# Tuning a nanobody against a gamma carbonic anhydrase family protein

Our target is a gamma carbonic anhydrase family protein, and our binder is a nanobody.

Target sequence: MIREFKGKKPVVSDRAFIDDSAVIMGNVIVEENASIWPHAVVRADDAKIIIKEGAAILDKAFIEAPKEVIIGKGSIISHGAIIHGSVIEENVLVGIGAIVLEVNVGKNSIVAAGAVVTRDVEEGSMVAGVPAKKIRDASKEEIEKTKAMAKELLEKAKYLRKEY

Starting nanobody: EVQLQASGGGLVQPGGSLRLSCAASGIDVGTDVMSWYRQAPGKQREVVATIIIFGITKYQDSVEGRFTISRDMAKNTVYLQMNSLKPEDTAVYFCNALDLRNNKPEYWGQGTQVTVSS

Predicted structure:
């Protein structure tokens, strides 16, 4: 469901894949090959949200913009994760149920499942815990897995319901 | 000026309950990251419970199911209800606030002692 909010309507590429049950509200830009999965909510009630090319917002994820949100190219916001006023750079994996609060997450980083991120994440980092801390660098294998996951999600996204 | 006033500690028998309170001023318990930490003698300060936007709560594994963090936005106060207390819960408990809007300063209250013993 795509809805206007405060006089702003989402701008969605005709090559994006959005499930019928997802909610997209307000000043939201969704670029080509981005995908938004069942029951995800993307709500731009204060500032803009940009979902860049090939990014995937998985089931029941919630994105809100008390300040500008960018979900970078090919990045994955996993099931039930919350992005709040944050910039997620390219090729980032935000793990299941992670919560990212008004920070920058540098490219090629991994946010572990269940982490609560309250400080900026240096590019190429693996962060975990509550509050999240860097526990090591992301490995080359892990960085490539995120890219492979994004490609797999794009293929599956072609089967999302398009009837609106 | 930010102030965090923690209270409600005391001596309790194993299996008992206590409720800690953290009255806050200068921050908003509804929008900032509020946590309870504890520090046992000879140990590092550790996070026990956190409450964030939408009332989402997170707990250290050892206290999950026994402790409940909550807040009262009208009173700008955060609580820690501690049930089924164990001697291992003996520590000084601290209230912590992270102000998301003002370049993320972190604020600490004074500690309140919790002692669980026969």
């Amino acid at each position: 469901m795509i809805r206007e909010f405060k006089g702003k309507k989402p701008v969605v590429s005709d090559r994006a894949f959005i499930d019928d049950s997802a909610v997209i509200m307000g000043n939201v830009i969704v670029e080509e090959n981005a995908s938004i999965w069942p029951h995800a909510v993307v709500r731009a009630d204060d500032a803009k949200i940009i979902i860049k090319e090939g990014a995937a917002i998985l089931d029941k994820a919630f994105i809100e913009a008390p300040k500008e949100v960018i979900i970078g190219k090919g990045s994955i916001i996993s099931h039930g994760a919350i992005i709040h006023g944050s910039v997620i750079e390219e090729n980032v994996l935000v793990g299941i149920g992670a919560i990212v609060l008004e920070v920058n997450v540098g490219k090629n980083s991994i946010v572990a499942a269940g982490a609560v991120v309250t400080r900026d994440v240096e590019e190429g980092s693996m962060v975990a815990g509550v509050p999240a801390k860097k526990i090591r660098d992301a490995s080359k294998e892990e960085i490539e897995k995120t890219k492979a996951m994004a490609k797999e999600l794009l293929e599956k996204a072609k089967y999302l319901r398009k009837e609106y | 000026e930010v102030q965090l006033q923690a209270s409600g500690g005391g001596l309790v028998q194993p299996g008992g309950s206590l409720r800690l309170s953290c009255a806050a001023s200068g921050i908003d318990v509804g929008t900032d990251v509020m946590s309870w930490y504890r520090q046992a003698p000879g140990k590092q300060r550790e996070v026990v419970a956190t409450i964030i936007i939408f009332g989402i709560t997170k707990y250290q594994d050892s206290v999950e199911g026994r402790f409940t963090i909550s807040r009262d936005m009208a009173k700008n106060t955060v609580y820690l209800q501690m049930n089924s207390l164990k001697p291992e819960d003996t520590a000084v408990y601290f209230c912590n606030a992270l102000d998301l809007r003002n370049n993320k300063p972190e604020y600490w209250g004074q500690g309140t002692q919790v002692t669980v013993s026969s």

Residues are numbered sequentially along each chain, not by an antibody scheme. Every structure and binding outcome here comes from computation, not experiment.

The nanobody starts out gripping with two loops. CDR2 lies across the target's strand residues Phe62, His84, Ile99 and Leu101, and reaches its loop residues Val116 and Val130. CDR3 meets the target's Leu101, Glu102, Thr118 and Arg119. Each step swaps nanobody residues in the current lead, the best design so far.

## Step 1

Problem: Swap Phe54 to Tyr and Asn103 to Leu. Phe54 rests against target Phe62, while Asn103 has no steady contact. Briefly, what happens to predicted binding?

Solution: It is badly impaired, and no reliable pose emerges. Tyrosine's extra hydroxyl may not fit, but either swap could be responsible.

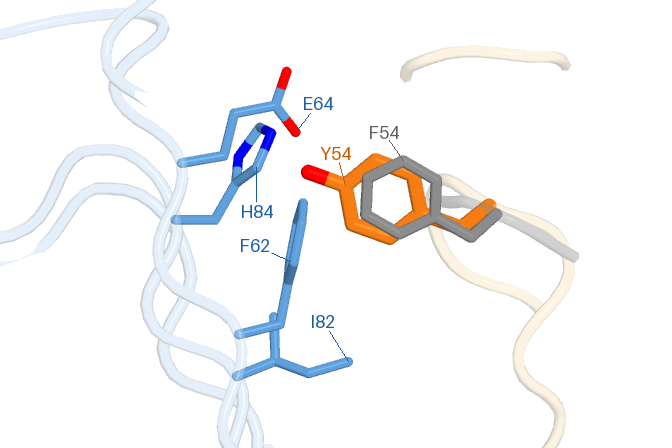
Phe54 to Tyr, overlaid on the earlier pose near target Phe62 and His84, with the old side chain gray, the new orange and target residues blue. Each close-up shows one of several predicted models, with close polar atoms joined by dashes; the text counts only contacts that most of the models share.

## Step 2

Problem: Swap Arg101 to Glu and Lys104 to Phe, both in CDR3. Arg101 has no steady partner; Lys104 hydrogen-bonds to the target backbone at Leu101, Glu102 and Thr118. Is modelled binding tighter?

Solution: No, far looser, with no convincing placement. Phenylalanine's ring cannot donate those bonds, a plausible cause, though the charge reversal may contribute.

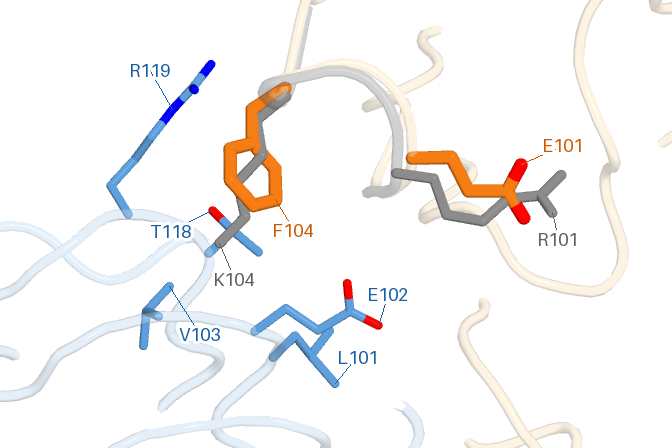
Lys104 to Phe and Arg101 to Glu, overlaid on the earlier pose near target Glu102 and Thr118.

## Step 3

Problem: Swap Lys58 to Arg and Leu100 to Ile. Lys58 lies against target Val116 and Val130, and Leu100 against target Leu101. How does the pair rate?

Solution: Beneficial, by prediction, and this becomes the current lead. Arg58 keeps the Val130 contact and hydrogen-bonds to the backbone of target Gly97, while Ile100 shifts to target Glu102. The nanobody's Ile52 loses Leu101, and its Lys104 stops packing against Glu102. Arginine's reach may help, but neither swap is tested alone.

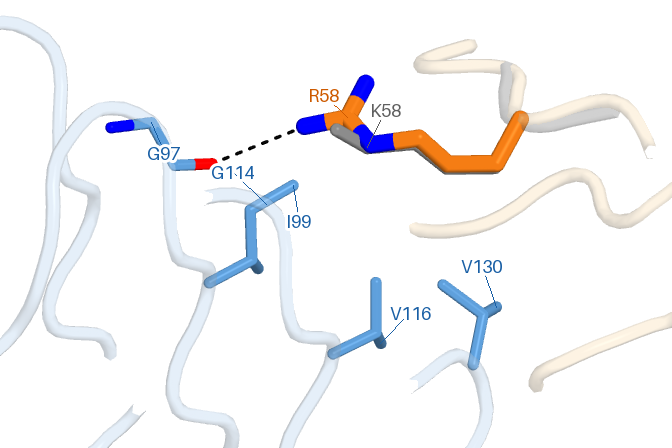
Lys58 to Arg near target Gly97, Gly114 and Val130.

## Step 4

Problem: Swap Ile53 to His and Lys104 to Asp. Ile53 touches target His84 and Leu101; Lys104 bonds to the target's Leu101 and Glu102 backbone. Is stronger binding predicted?

Solution: No, it appears much weaker, and the pose is uncertain. Aspartate would bring negative charge to backbone oxygens that favor a donor, though His53 may also hurt.

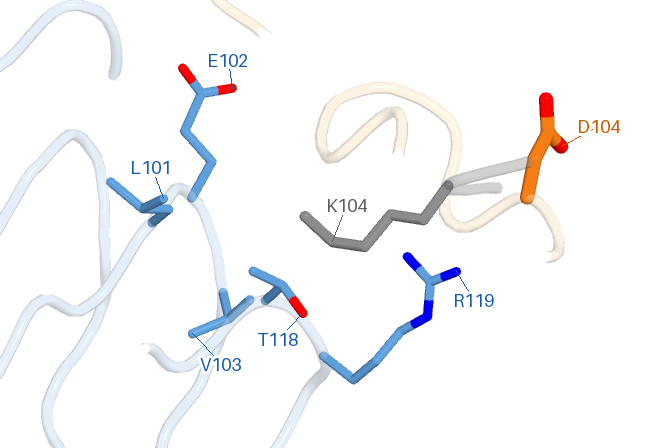
Lys104 to Asp near target Leu101, Glu102 and Thr118.

## Step 5

Problem: Swap Leu98 to Asp. This CDR3 leucine leans on target Thr118. What is the expected effect?

Solution: Binding is expected to diminish sharply, with no dependable pose. A short, charged side chain probably cannot replace leucine's nonpolar contact.

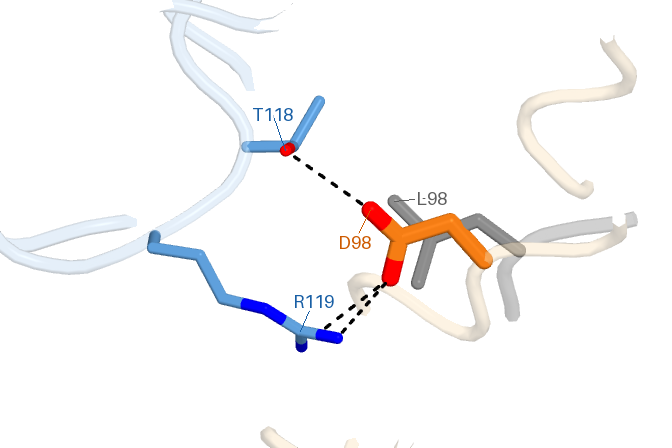
Leu98 to Asp beside target Thr118 and Arg119.

## Step 6

Problem: Swap Asp32 to Asn and Ile52 to Val. Asp32, in CDR1, has no steady contact; Ile52 meets target Ile99 and Val116. Is this likely to strengthen binding?

Solution: Yes, the prediction improves, and both swaps carry forward. Asn32 still has no steady partner, and Val52 only grazes Ile99 and Val116, so the contacts do not explain the gain.

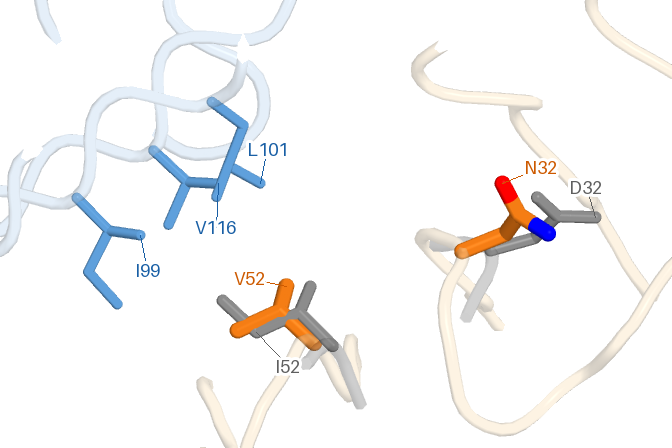
Ile52 to Val and Asp32 to Asn, with target Ile99 and Val116.

## Step 7

Problem: Swap Phe54 to His. The phenylalanine rests against target Phe62. In short, what happens to predicted binding?

Solution: It improves, making this the current lead. His54 hydrogen-bonds to target Glu64 and His84 and nestles against Ile82 and His84. The nanobody's Val52 gains contact with target Val116 and its Ile100 with Leu101, while its Ile53 loses Leu101. Histidine likely suits this partly polar patch because its compact ring can both pack and hydrogen-bond.

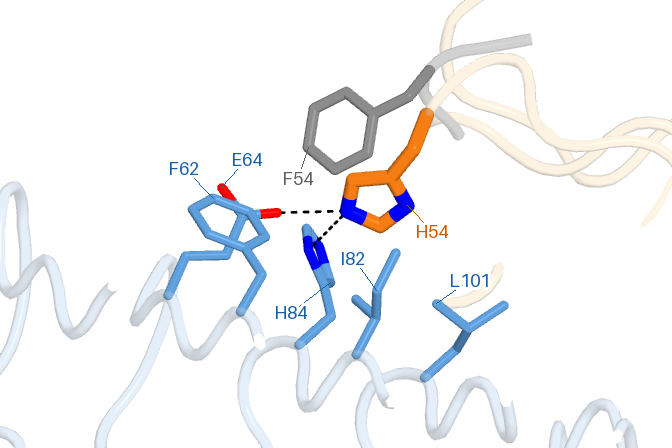
Phe54 to His among target Phe62, Glu64, Ile82 and His84.

## Step 8

Problem: Swap Leu98 to Ala. The leucine sits against target Thr118. Does the modelled variant bind more tightly?

Solution: No, much less tightly. Ala98 makes no steady contact. The nanobody's Ile53 regains target Leu101, but its Val52 loses Val116 and its His54 loses His84. Leucine's bulk may help seat the whole interface.

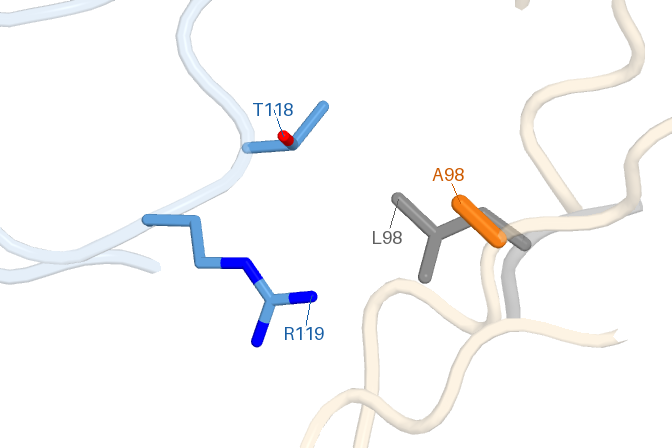
Leu98 to Ala beside target Thr118 and Arg119.

## Step 9

Problem: Swap Arg58 to Pro and Ile100 to Val. Arg58 now bonds to the backbone of target Gly97 and Gly114; Ile100 touches target Leu101 and Glu102. How does this rate?

Solution: Very harmful, by prediction, leaving no trustworthy pose. Proline cannot supply arginine's bonds and valine offers less packing surface; either could matter.

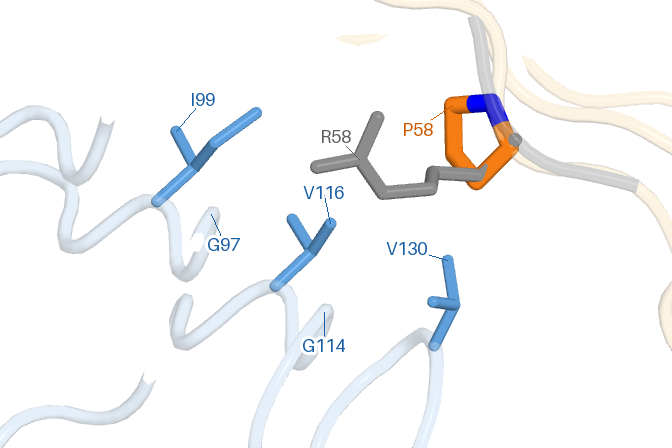
Arg58 to Pro, overlaid on the earlier pose near target Gly97 and Gly114.

## Step 10

Problem: Swap His54 to Phe and Arg58 to Phe. His54 bonds to target Glu64 and His84, and Arg58 to the target's two loop glycines. Is stronger binding predicted?

Solution: No, it appears far weaker, with no settled placement. Both positions lose their side-chain hydrogen bonds, which nonpolar rings presumably cannot make up for.

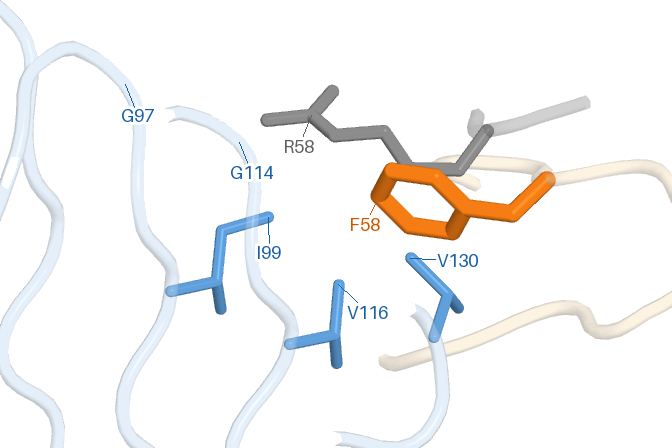
Arg58 to Phe near target Gly97, Gly114 and Val130.

## Step 11

Problem: Swap Ile53 to Val and Ile100 to Leu. Ile53 contacts target His84, and Ile100 target Leu101 and Glu102. What should we expect?

Solution: Binding is expected to fall steeply. Both new residues merely brush those partners, while the nanobody's Val52 loses Val116 and its Lys104 loses Arg119. Shape seems to count as well as hydrophobicity, though the swaps' effects cannot be separated.

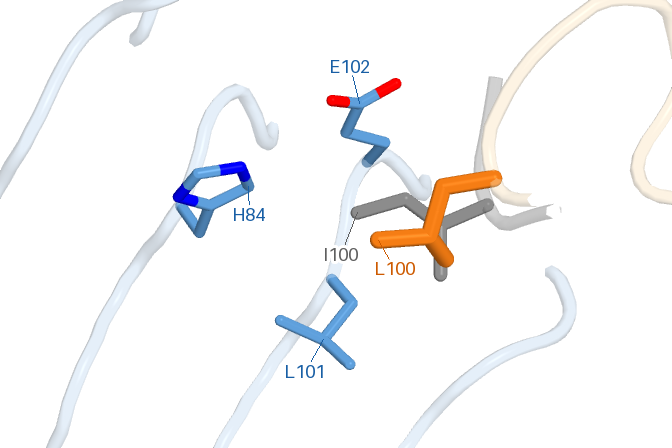
Ile100 to Leu near target Leu101 and Glu102.

## Step 12

Problem: Swap Ile53 to Asn and Ile100 to Arg. These isoleucines cover target His84, Leu101 and Glu102. Is binding likely to strengthen?

Solution: No, it is predicted to weaken greatly, and the pose is unresolved. Two nonpolar contacts turn polar, perhaps outweighing any attraction between arginine and Glu102.

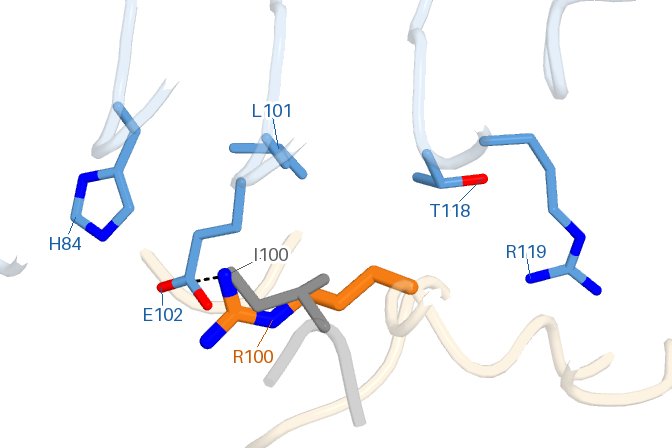
Ile100 to Arg near target Leu101, Glu102 and Arg119.

## Step 13

Problem: Swap Ile100 to Asp. The isoleucine lies against target Leu101 and Glu102. Briefly, what happens to predicted binding?

Solution: It is severely impaired, with no credible pose. Aspartate probably suits neither neighbor, being charged beside the leucine and repelled by the glutamate.

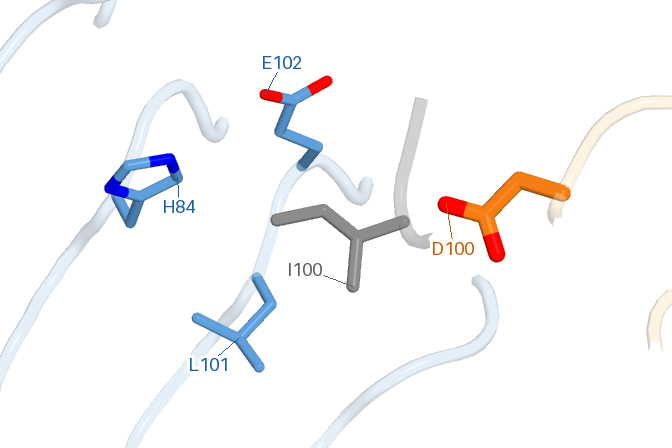
Ile100 to Asp, overlaid on the earlier pose near target Leu101 and Glu102.

## Step 14

Problem: Swap Asn103 to Gln and Lys104 to Trp. Asn103 skims target Arg119; Lys104 bonds to the target's Leu101, Glu102 and Thr118 backbone. Is modelled binding tighter?

Solution: No, far looser, and placement is unreliable. A bulky ring is unlikely to reproduce lysine's bonds, although Gln103 cannot be cleared.

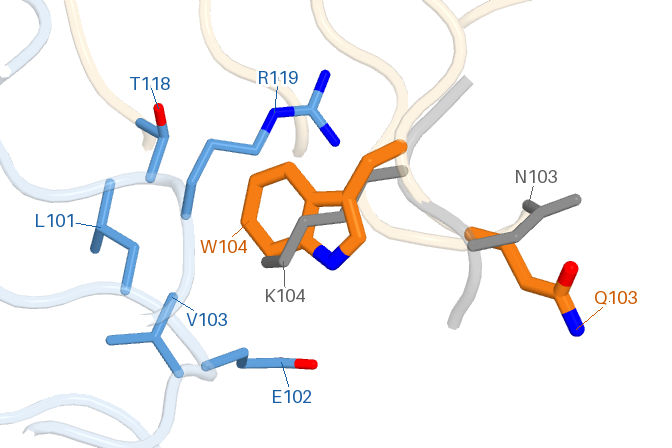
Lys104 to Trp and Asn103 to Gln, overlaid on the earlier pose near target Thr118 and Arg119.

## Step 15

Problem: Swap Ile53 to Leu and Ile100 to Glu. Ile53 meets target His84, and Ile100 target Leu101 and Glu102. How does the pair rate?

Solution: Strongly harmful, by prediction, with no clear pose. Glutamate may repeat aspartate's charge conflict; leucine's share is unknown.

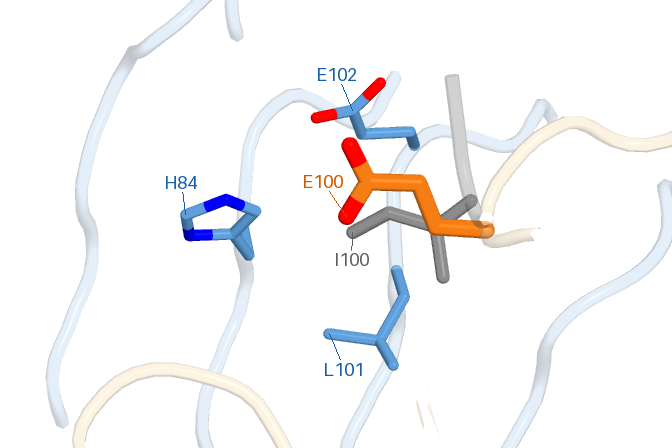
Ile100 to Glu near target Leu101 and Glu102.

## Step 16

Problem: Swap Ile53 to Phe and Arg58 to Ser. Ile53 touches target His84; Arg58 reaches target Gly97, Gly114 and Val130. Is stronger binding predicted?

Solution: No, it appears much weaker, and the pose is in doubt. Serine is probably too short to span those partners, and phenylalanine may crowd His84.

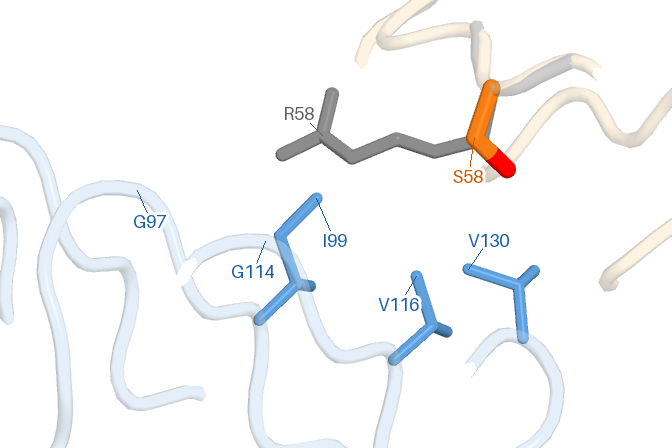
Arg58 to Ser, overlaid on the earlier pose near target Gly97 and Val130.

## Step 17

Problem: Swap His54 to Asn and Arg101 to Lys. His54 bonds to target Glu64 and His84, while Arg101 only grazes target Glu102. What is the expected effect?

Solution: Binding is expected to drop heavily, without a reliable pose. Asparagine can hydrogen-bond but lacks a ring to pack with, which may matter, as may Lys101.

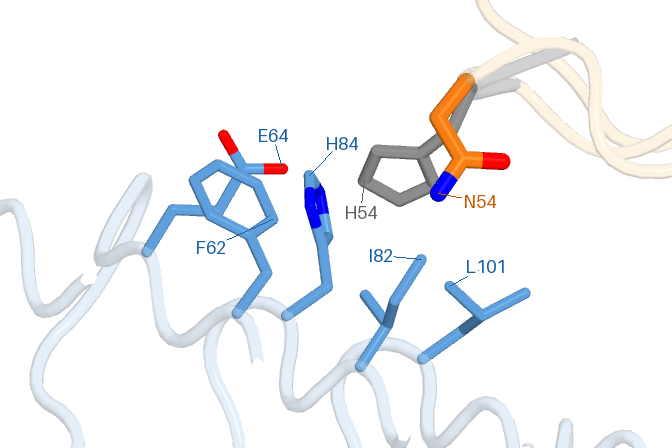
His54 to Asn, overlaid on the earlier pose near target Glu64, Ile82 and His84.

## Step 18

Problem: Swap Ile53 to Lys and Leu98 to His. Ile53 rests against target His84, and Leu98 against target Thr118. Is binding likely to strengthen?

Solution: No, the prediction is far weaker, with no convincing placement. Making either nonpolar contact polar could account for it.

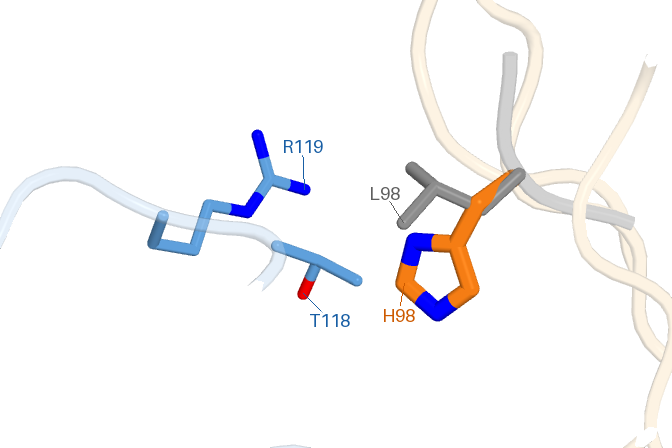
Leu98 to His, overlaid on the earlier pose near target Thr118 and Arg119.

## What this target wants

The best design comes from step 7 and carries Asp32 to Asn, Ile52 to Val, Phe54 to His, Lys58 to Arg and Leu100 to Ile. It is predicted to bind far better than the start, with a confidently modelled interface.

Final nanobody: EVQLQASGGGLVQPGGSLRLSCAASGIDVGTNVMSWYRQAPGKQREVVATIVIHGITRYQDSVEGRFTISRDMAKNTVYLQMNSLKPEDTAVYFCNALDIRNNKPEYWGQGTQVTVSS

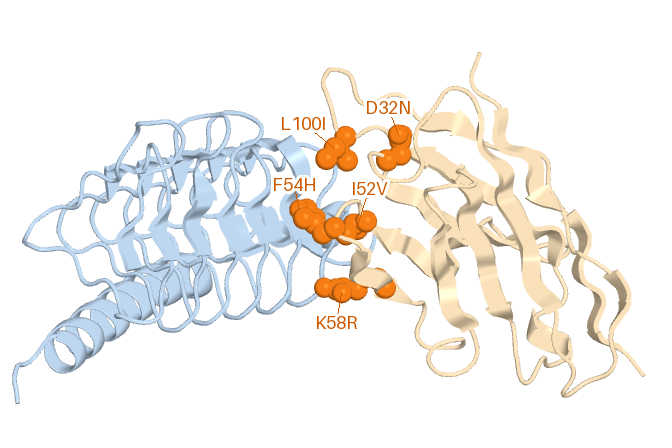
The final complex, with the target pale blue, the nanobody pale orange and changed side chains as orange spheres.

In CDR2, the predictions favor a compact, hydrogen-bonding ring at 54, where histidine meets target Glu64, Ile82 and His84. They favor a long donor at 58, where arginine reaches the target's Gly97 and Gly114 backbone. Around these, the nanobody's Thr50, Val52, Ile53 and Ile56 cover target Val130, Val116, His84 and Ile99, respectively.

In CDR3, they favor leucine at 98 against target Thr118, isoleucine at 100 against target Leu101 and Glu102, and lysine at 104 to bond with the target backbone. The nanobody's Glu106 adds a salt bridge to target Arg119.

The clearest things to avoid, each shown by a single swap, are shrinking Leu98 to alanine and putting aspartate at 98 or 100. Replacing Ile53, Arg58 or Lys104 also always lowers predicted binding, but only paired swaps test those positions. Overall, the predictions favor snug nonpolar side chains interspersed with well-placed hydrogen-bond donors.